# Changing a minibinder against a YQBQ-like domain-containing protein

The binder covered a surface of the YQBQ-like domain-containing protein built from β-strands and their adjoining loops. An exposed stretch of backbone offered hydrogen-bond partners, leucine and isoleucine side chains provided nonpolar patches, and charged residues lay around them.

Target sequence: MDNIELIIRNGQTIYNPCVEEGITWETERKNSPGKLTFNIMADGILKIEEGNPVRLKVNDNSIFYGFLFSRTMNKDNTIKIVAYDQLRYLKNKDTIVYTNKTASDFIKMLAEDFNLNLGLIEDTKYVLESRVEDNSELFSMVDIALTLTTQYEKKIYVLYDDFGKLTLKNIESMKLPLLYDKDTMEDYNYSSSIDNNTYNQVKLSFDNKDTGKRDIYMAKDSSNINKWGVLQYYDKLNVESLGQSKADGLLALYNKPAKSLSIKNVLGDLRVRAGTSILVKLDLDETDKIRYMVVEKAKHVFKDNEHLMDLTLRGGAFNV

Starting binder, 64 residues: MEIEQVGDYTYETYEIEVTLPSGRIVLVKQRIATKDGKRKKSSLDFLEDLTDDQILEVVKIYYS

Co-folded model of the target and the binder:
Amino acid sequence: MDNIELIIRNGQTIYNPCVEEGITWETERKNSPGKLTFNIMADGILKIEEGNPVRLKVNDNSIFYGFLFSRTMNKDNTIKIVAYDQLRYLKNKDTIVYTNKTASDFIKMLAEDFNLNLGLIEDTKYVLESRVEDNSELFSMVDIALTLTTQYEKKIYVLYDDFGKLTLKNIESMKLPLLYDKDTMEDYNYSSSIDNNTYNQVKLSFDNKDTGKRDIYMAKDSSNINKWGVLQYYDKLNVESLGQSKADGLLALYNKPAKSLSIKNVLGDLRVRAGTSILVKLDLDETDKIRYMVVEKAKHVFKDNEHLMDLTLRGGAFNV
Amino acid sequence: MEIEQVGDYTYETYEIEVTLPSGRIVLVKQRIATKDGKRKKSSLDFLEDLTDDQILEVVKIYYS
Repeated sequence: MDNIELIIRNGQTIYNPCVEEGITWETERKNSPGKLTFNIMADGILKIEEGNPVRLKVNDNSIFYGFLFSRTMNKDNTIKIVAYDQLRYLKNKDTIVYTNKTASDFIKMLAEDFNLNLGLIEDTKYVLESRVEDNSELFSMVDIALTLTTQYEKKIYVLYDDFGKLTLKNIESMKLPLLYDKDTMEDYNYSSSIDNNTYNQVKLSFDNKDTGKRDIYMAKDSSNINKWGVLQYYDKLNVESLGQSKADGLLALYNKPAKSLSIKNVLGDLRVRAGTSILVKLDLDETDKIRYMVVEKAKHVFKDNEHLMDLTLRGGAFNV
Repeated sequence: MEIEQVGDYTYETYEIEVTLPSGRIVLVKQRIATKDGKRKKSSLDFLEDLTDDQILEVVKIYYS
């Protein structure tokens, strides 16, 4: 990791400042923008301000493109900079009513309305018939649309900013052929639980005004009920259509233990970001010693010509 | 093989050949970082376009 290019641009002037104490790049899979944090020397020549574009490349790989959101000066002549990528603008609030749109079309509409640059937006296919999103963050509106899509299509999509281009991909296309084992992790914490996000029975109800009766849609797994007792997901539906399909989808997503792994100071890999999947070898779970896990959070640290990562990983039943 | 010294760390990169039962040879890049002759960090990168089953087979052979 020998070639770090950090650029800040103000109008026609391009700065390549000297960075103190390393660079941190953080991504999260849901509801958080990509974040770049670093310290530079205040030398009287740098003319930087809020809104300035910030760009990081490492060994000619495009890593981060975003905008300076905060500057913090202190008496040791350093400036702490926090920059966010385009996902930061999904923290804007609005009231939006839409009909007959896929989650992908809704995301394209938001990008147009808020002047965001699009990359590849994979067609999510599931049509949301009617949504009223009142006084909420655009992030929340997108999260709801993608969650509903996953419940019907049984496919998980990741929205991220790819070097200044909003990108939506099926999580299955984001697997990396990269493995870490527990013996080479500096520190780790692994858990497996059925106490959160695990459901082996789904019950959905719809109050049918035409018949005066409550319609019930059920899905269950008798094998896991025999193992764990009943762990029921319950919800009331506002519309009758596709109730059984939703019950089946929810069971498929959650009828398994939730797996979580936190690891620290592993060797960095520039391809890893939240939403990617990597292989982990854990000899702690007898039934599944080697598995793909999804990166929920990734923190990259570039310091002293060294690149390390801290990762939060999810498997099994996790909050889609 | 590449060797690089950065502060107290020695970084080594190896390409390893793993032969599958089919006779196919798969290249795996191993990266190792060592501090003070101890504290080893390592990762495996499967350089070829492999299916999930092929990756698991390579891993099984490597750790056997």

Binding was never measured, and all the structures and effects described here were computed.

In the starting model, L44 and F46 in the binder's fifth strand made backbone hydrogen bonds with target L179 and P177. The binder's helix lay against target L179, K281, I290 and Y292, while its other strands reached toward target L267, N305, E306 and L308. Each mutant was compared with the parent sequence, meaning the best design up to that point.

## F46→L

The predicted affinity of mutant F46→L was essentially flat, and the change was not kept. Leucine preserved the backbone hydrogen bond and packing with target P177, but lacked the phenyl ring's contact with target L179. A smaller hydrophobic side chain apparently sufficed in this setting.

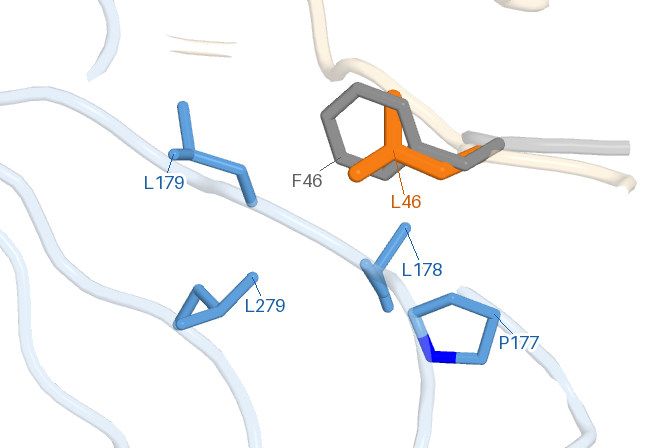
Binder F46→L, with the old side chain in gray, the new one in orange, and target P177, L178, L179 and L279 in blue. The close-ups each come from a single predicted structure, whose polar contacts are dashed; the description keeps to bonds found in a majority of the models.

## D45→G

For the binder carrying D45→G, predicted association was disfavored relative to the parent sequence. This fifth-strand aspartate had formed a salt bridge with target R271, despite lying near the like charge of target D269. The mutant could not be placed reliably, but glycine would both remove the charge pair and make the strand more flexible.

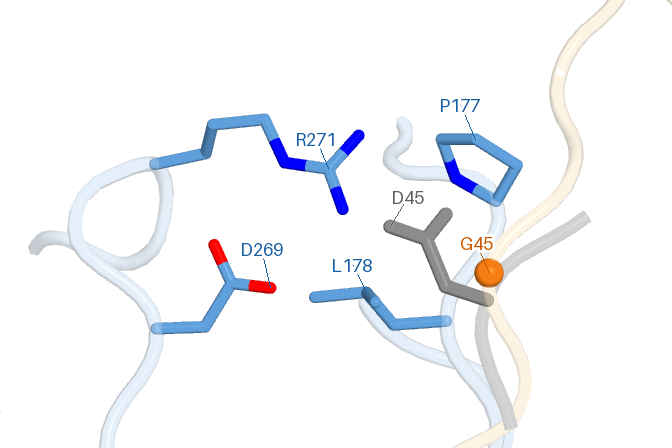
Binder D45→G beside target P177, L178, D269 and R271.

## Y63→F

Y63→F seemed not to matter for predicted binding and was not retained. In the binder's helix, tyrosine had rested against target L179, D181 and K281 and hydrogen-bonded to D181. Phenylalanine, which lacks the hydroxyl, kept only K281. New contacts elsewhere, including binder Y11 with target L267 and E306, may have offset the losses.

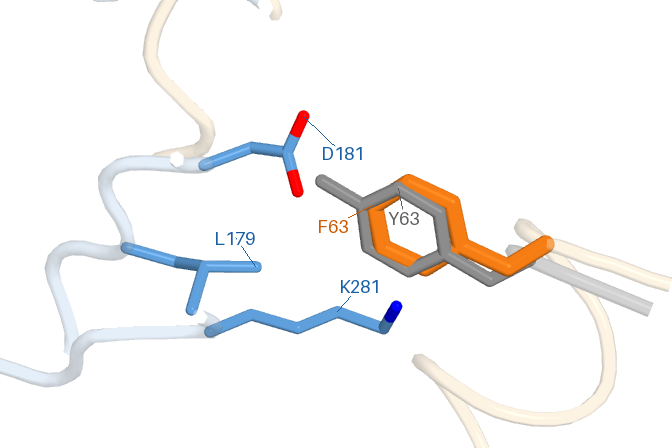
Binder Y63→F beside target L179, D181 and K281.

## V6→H/K41→Y/L44→F

Predicted affinity went down with V6→H/K41→Y/L44→F, and no dependable bound arrangement emerged. Binder V6, in the first strand, had touched target N305, and binder L44 had touched target L179. Fourth-strand K41 had formed a salt bridge with target E186 and a hydrogen bond to the N265 backbone. Tyrosine cannot supply that charge, although any of the three changes could have been responsible.

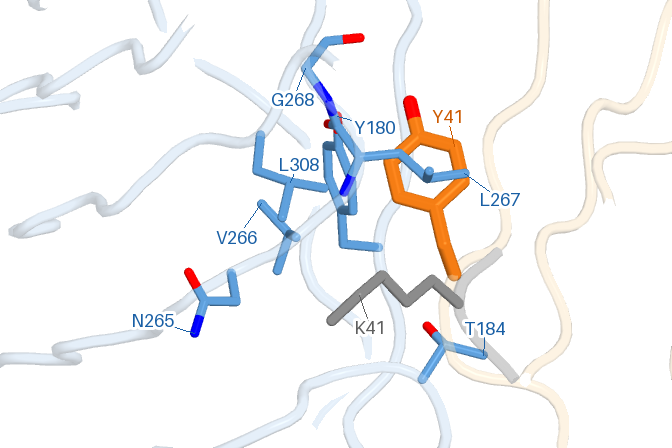
Binder K41→Y, laid onto the parent's pose, near target N265, L267 and L308.

## L44→V

With L44→V, modelled association was less favorable than for the parent sequence. Leucine had met target L179 through both backbone and side chain. Valine generally suits strands, so its shorter reach was a plausible cause, though the mutant's position was too uncertain to confirm this.

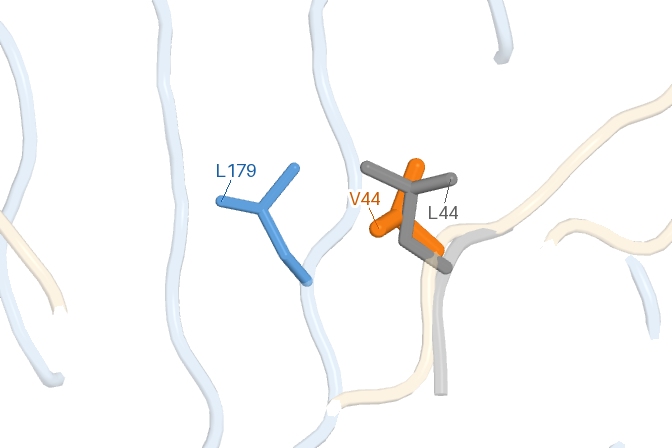
Binder L44→V beside target L179.

## R31→I

R31→I seemed to hurt predicted binding. Arginine, in the binder's third strand, had donated a hydrogen bond to the backbone of target G268. The mutant had no trustworthy placement, but a short nonpolar side chain could not make that bond, which may have mattered in this parent.

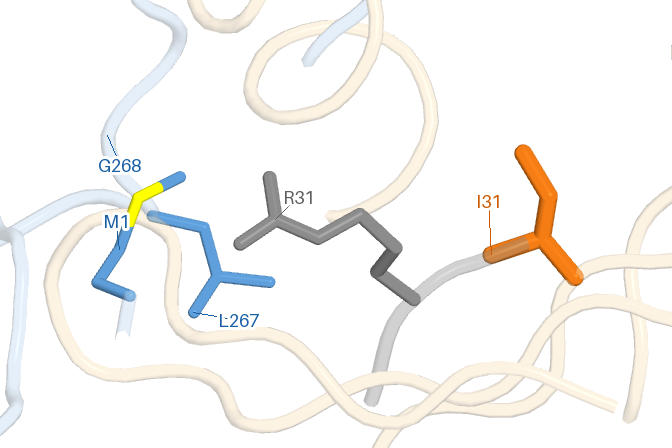
Binder R31→I, laid onto the parent's pose, near target M1, L267 and G268.

## Y9→F/R39→M/S42→T

Computed affinity fell with Y9→F/R39→M/S42→T. Binder Y9, in the second strand, had leaned on target E306, and loop residue S42 had made a backbone hydrogen bond to target T184. Binder R39 had no stable partner. With the new complex poorly defined, the contacts did not reveal which change was costly.

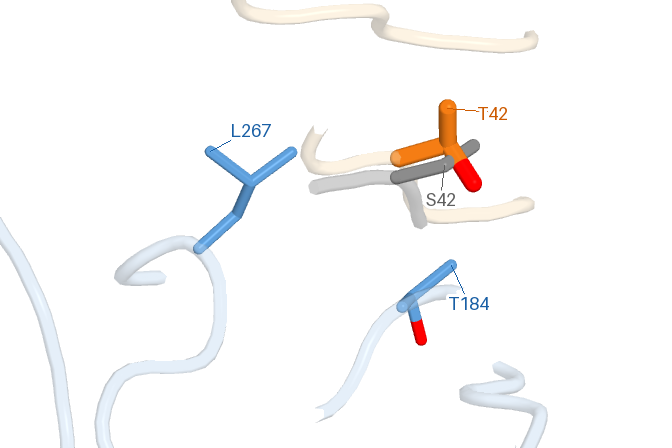
Binder S42→T beside target T184 and L267.

## Y11→A/K40→E/F46→H

For the binder carrying Y11→A/K40→E/F46→H, predicted association was strongly disfavored, and its placement was uncertain. Binder Y11 and K40 had only grazed the target, whereas F46 had covered target P177 and L179. A more polar histidine might suit that patch poorly, but the charge reversal or the lost tyrosine ring could equally have contributed.

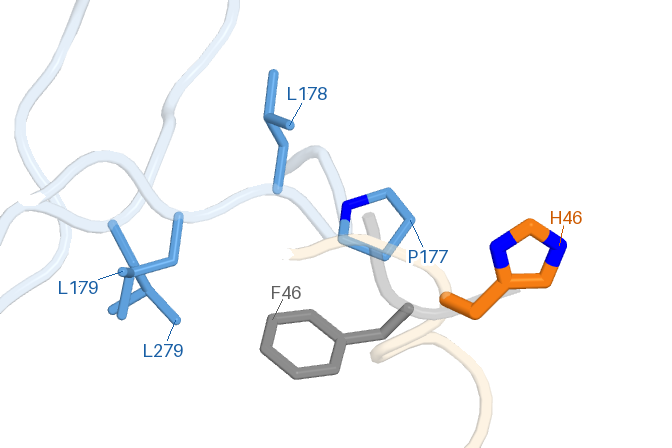
Binder F46→H beside target P177, L178, L179 and L279.

## E4→K/R31→L/D45→S

E4→K/R31→L/D45→S appeared to hurt predicted binding severely and left no reliable model of the complex. Binder E4 had made no lasting contact, but the other changes removed the side chains that bonded to target G268 and R271. The result agreed with the earlier single changes at binder positions 31 and 45, without showing how the loss was shared.

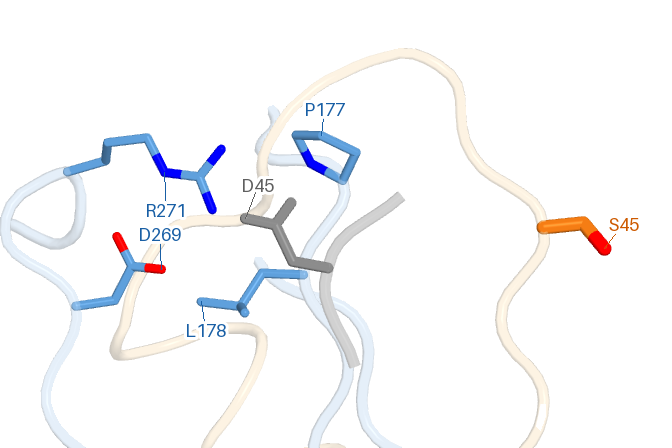
Binder D45→S, laid onto the parent's pose, near target P177, L178, D269 and R271.

## I32→V/L44→V/Y63→Q

Predicted affinity dropped with I32→V/L44→V/Y63→Q, and the new contacts could not be assigned. Binder I32 had only brushed target L267, while L44 and Y63 had both lain against target L179. L44→V had already been unfavorable alone, so this mutant said little about whether glutamine could replace the aromatic ring.

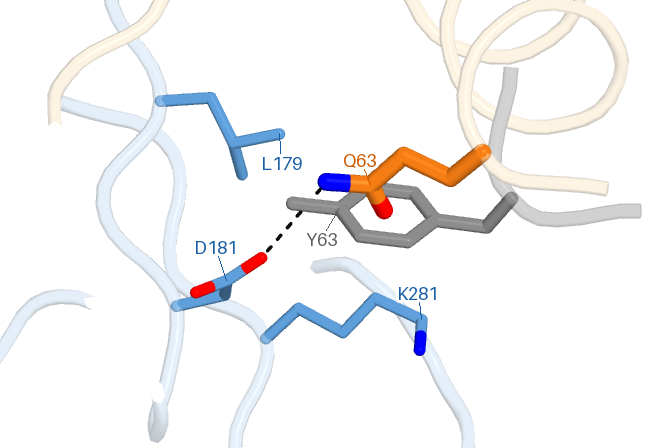
Binder Y63→Q beside target L179, D181 and K281.

## V6→I/S43→P/D52→N

For the binder carrying V6→I/S43→P/D52→N, predicted association was strongly favored, and this mutant became the parent sequence. In the loop before the fifth strand, serine had touched only target Y180, whereas proline lay against L178, Y180 and T184. Its ring adds nonpolar surface and restricts the backbone, which may have steadied the strand for pairing.

Binder residue 6 moved from target N305 to M1. In the helix, N52 gave up the aspartate's salt bridge with target K175 and hydrogen-bonded to target Y292. Elsewhere, binder Y9 and K35 gained polar bonds to target E306, and binder A33 met target L267, while binder R31 and K41 lost their polar bonds. So broad a rearrangement could not be credited to one change.

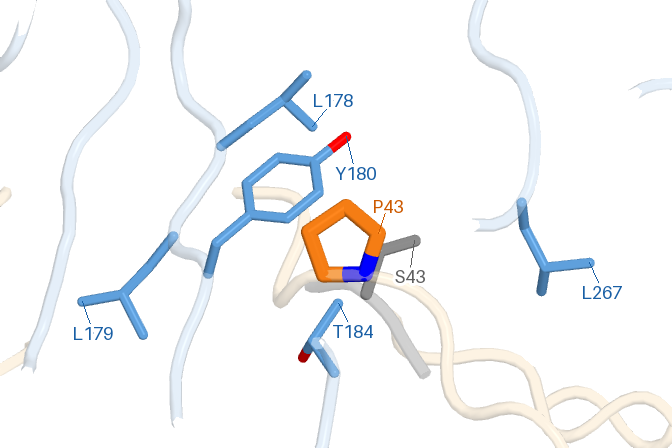
Binder S43→P beside target L178, Y180 and T184.

## K40→A/D45→F/L56→E

K40→A/D45→F/L56→E seemed to damage predicted binding greatly. In the new parent, binder K40 had formed a salt bridge with target E186, bonded to the N265 backbone and touched L267 and L308; alanine kept only L267. Binder F45 lay against target R271 but could not pair with its charge. In the helix, a leucine on target L279 gave way to a glutamate against nonpolar I290. Each change was a plausible liability.

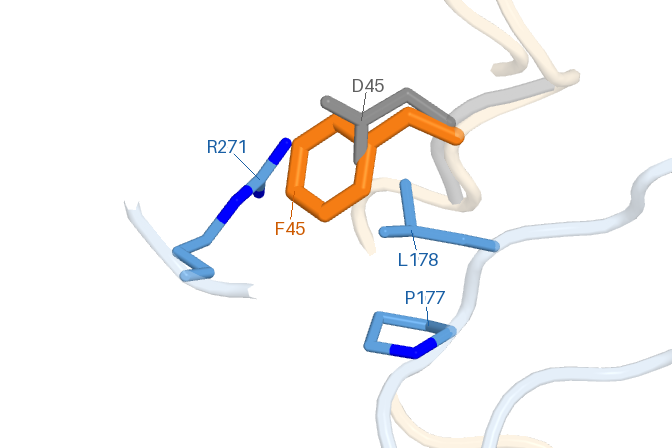
Binder D45→F beside target P177, L178 and R271.

## L44→I

Predicted affinity stayed about level with L44→I, and leucine was retained. Isoleucine preserved both the backbone pairing and the packing with target L179, although a few helix contacts lapsed. It branches like valine but is as large as leucine, suggesting that size mattered more than branching, though the two were tested in different parents.

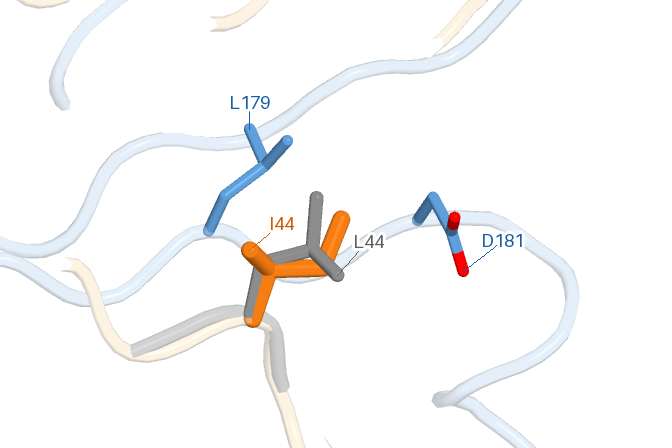
Binder L44→I beside target L179 and D181.

## V58→F

With V58→F, modelled association was favored over the parent sequence, and the change was carried forward. Neither side chain at this helix position made steady contact with the target, so direct contacts did not explain the gain. Neighboring V59 shifted from target L179 to K281, and binder N52 left target Y292. The larger ring may have altered how the helix sat within the binder.

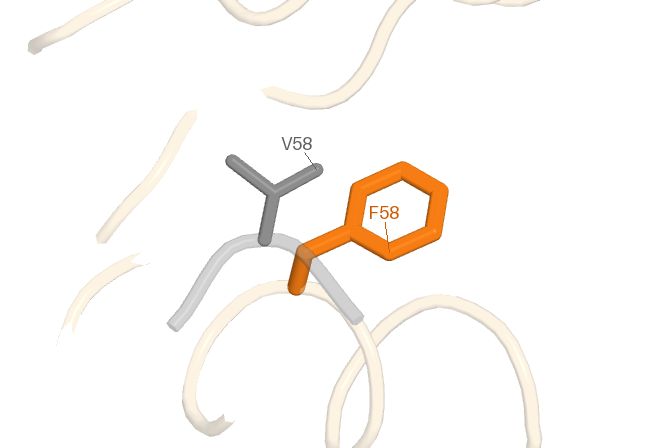
Binder V58→F, with no target residue close enough to be drawn.

## A33→P/R39→F/V59→A

A33→P/R39→F/V59→A seemed to weaken predicted binding. Proline, which lacks the amide hydrogen used in strand pairing, lost the third-strand alanine's contact with target L267. Binder V59 had rested on target K281 and I290, but alanine scarcely reached I290. Binder F39 gained contacts with target E306 and L308, which apparently did not compensate.

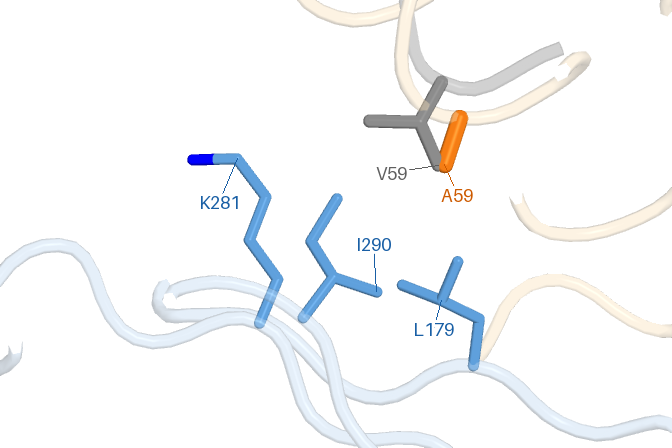
Binder V59→A beside target L179, K281 and I290.

## R31→Y/K40→D/I55→M

Computed affinity fell sharply with R31→Y/K40→D/I55→M, and the binder could not be positioned with confidence. In the parent, R31 had only skimmed target L267, helix residue I55 had touched target L279, and K40 had bonded to the target's N265 backbone. Aspartate could not donate that bond and might have been repelled by target D183 and E186, but its effect was not isolated.

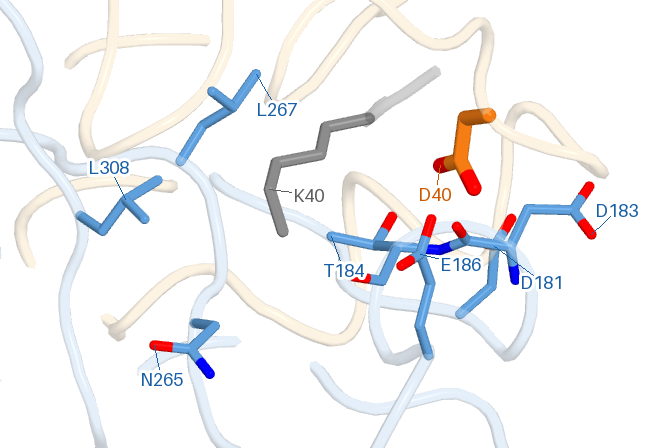
Binder K40→D, laid onto the parent's pose, near target D183, E186, N265, L267 and L308.

## F46→L/V59→I/Y63→F

For the binder carrying F46→L/V59→I/Y63→F, predicted association was disfavored relative to the parent sequence. Binder L46 lost target L179 and binder F63 lost target D181, while I59 kept valine's partners. Two of these changes had been neutral alone in the starting binder. Small costs may have accumulated, or the isoleucine or the different parent may have made the difference.

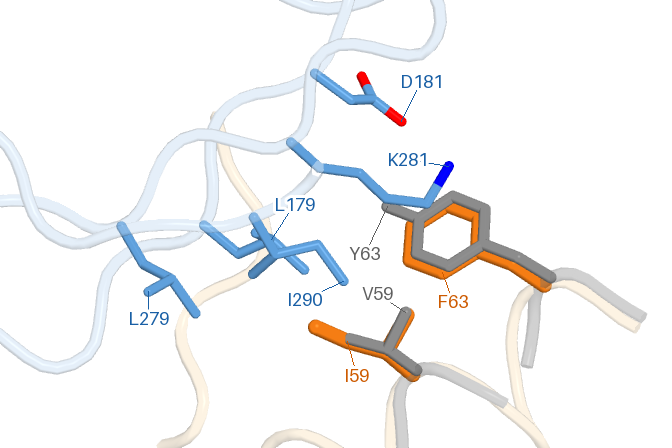
Binder Y63→F and V59→I beside target L179, D181, L279, K281 and I290.

## What the target favored

The best design carried V6→I/S43→P/D52→N/V58→F. It was predicted to bind far better than the starting binder, with a confidently modelled interface.

Final binder: MEIEQIGDYTYETYEIEVTLPSGRIVLVKQRIATKDGKRKKSPLDFLEDLTNDQILEFVKIYYS

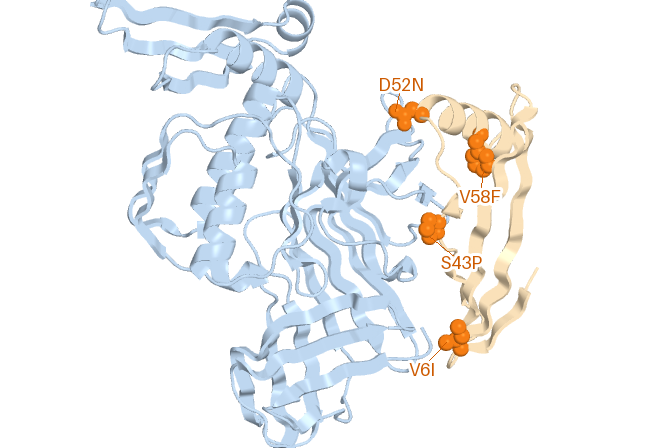
The final complex, with the target in pale blue, the binder in pale orange and the side chains that differ from the start as orange spheres.

The predictions favored a binder strand paired with target P177 and L179, bearing leucine or isoleucine at position 44, aspartate at 45 facing target R271, and a large hydrophobic residue at 46. Proline at 43 belonged to the largest gain, together with I6 and N52. In the helix, I55, V59 and Y63 covered target L279, I290, K281 and L179, and F58 seemed to help indirectly. Elsewhere, binder K40 reached the target's N265 backbone, small A33 fitted against target L267, and Y9 and K35 engaged target E306.

The predictions argued against glycine at binder position 45, valine at 44 and, in the starting binder, isoleucine at 31. Less certainly, since these came in combinations, they disfavored acidic residues at 40 or 56, proline at 33, alanine at 59, and trimming both F46 and Y63 at once.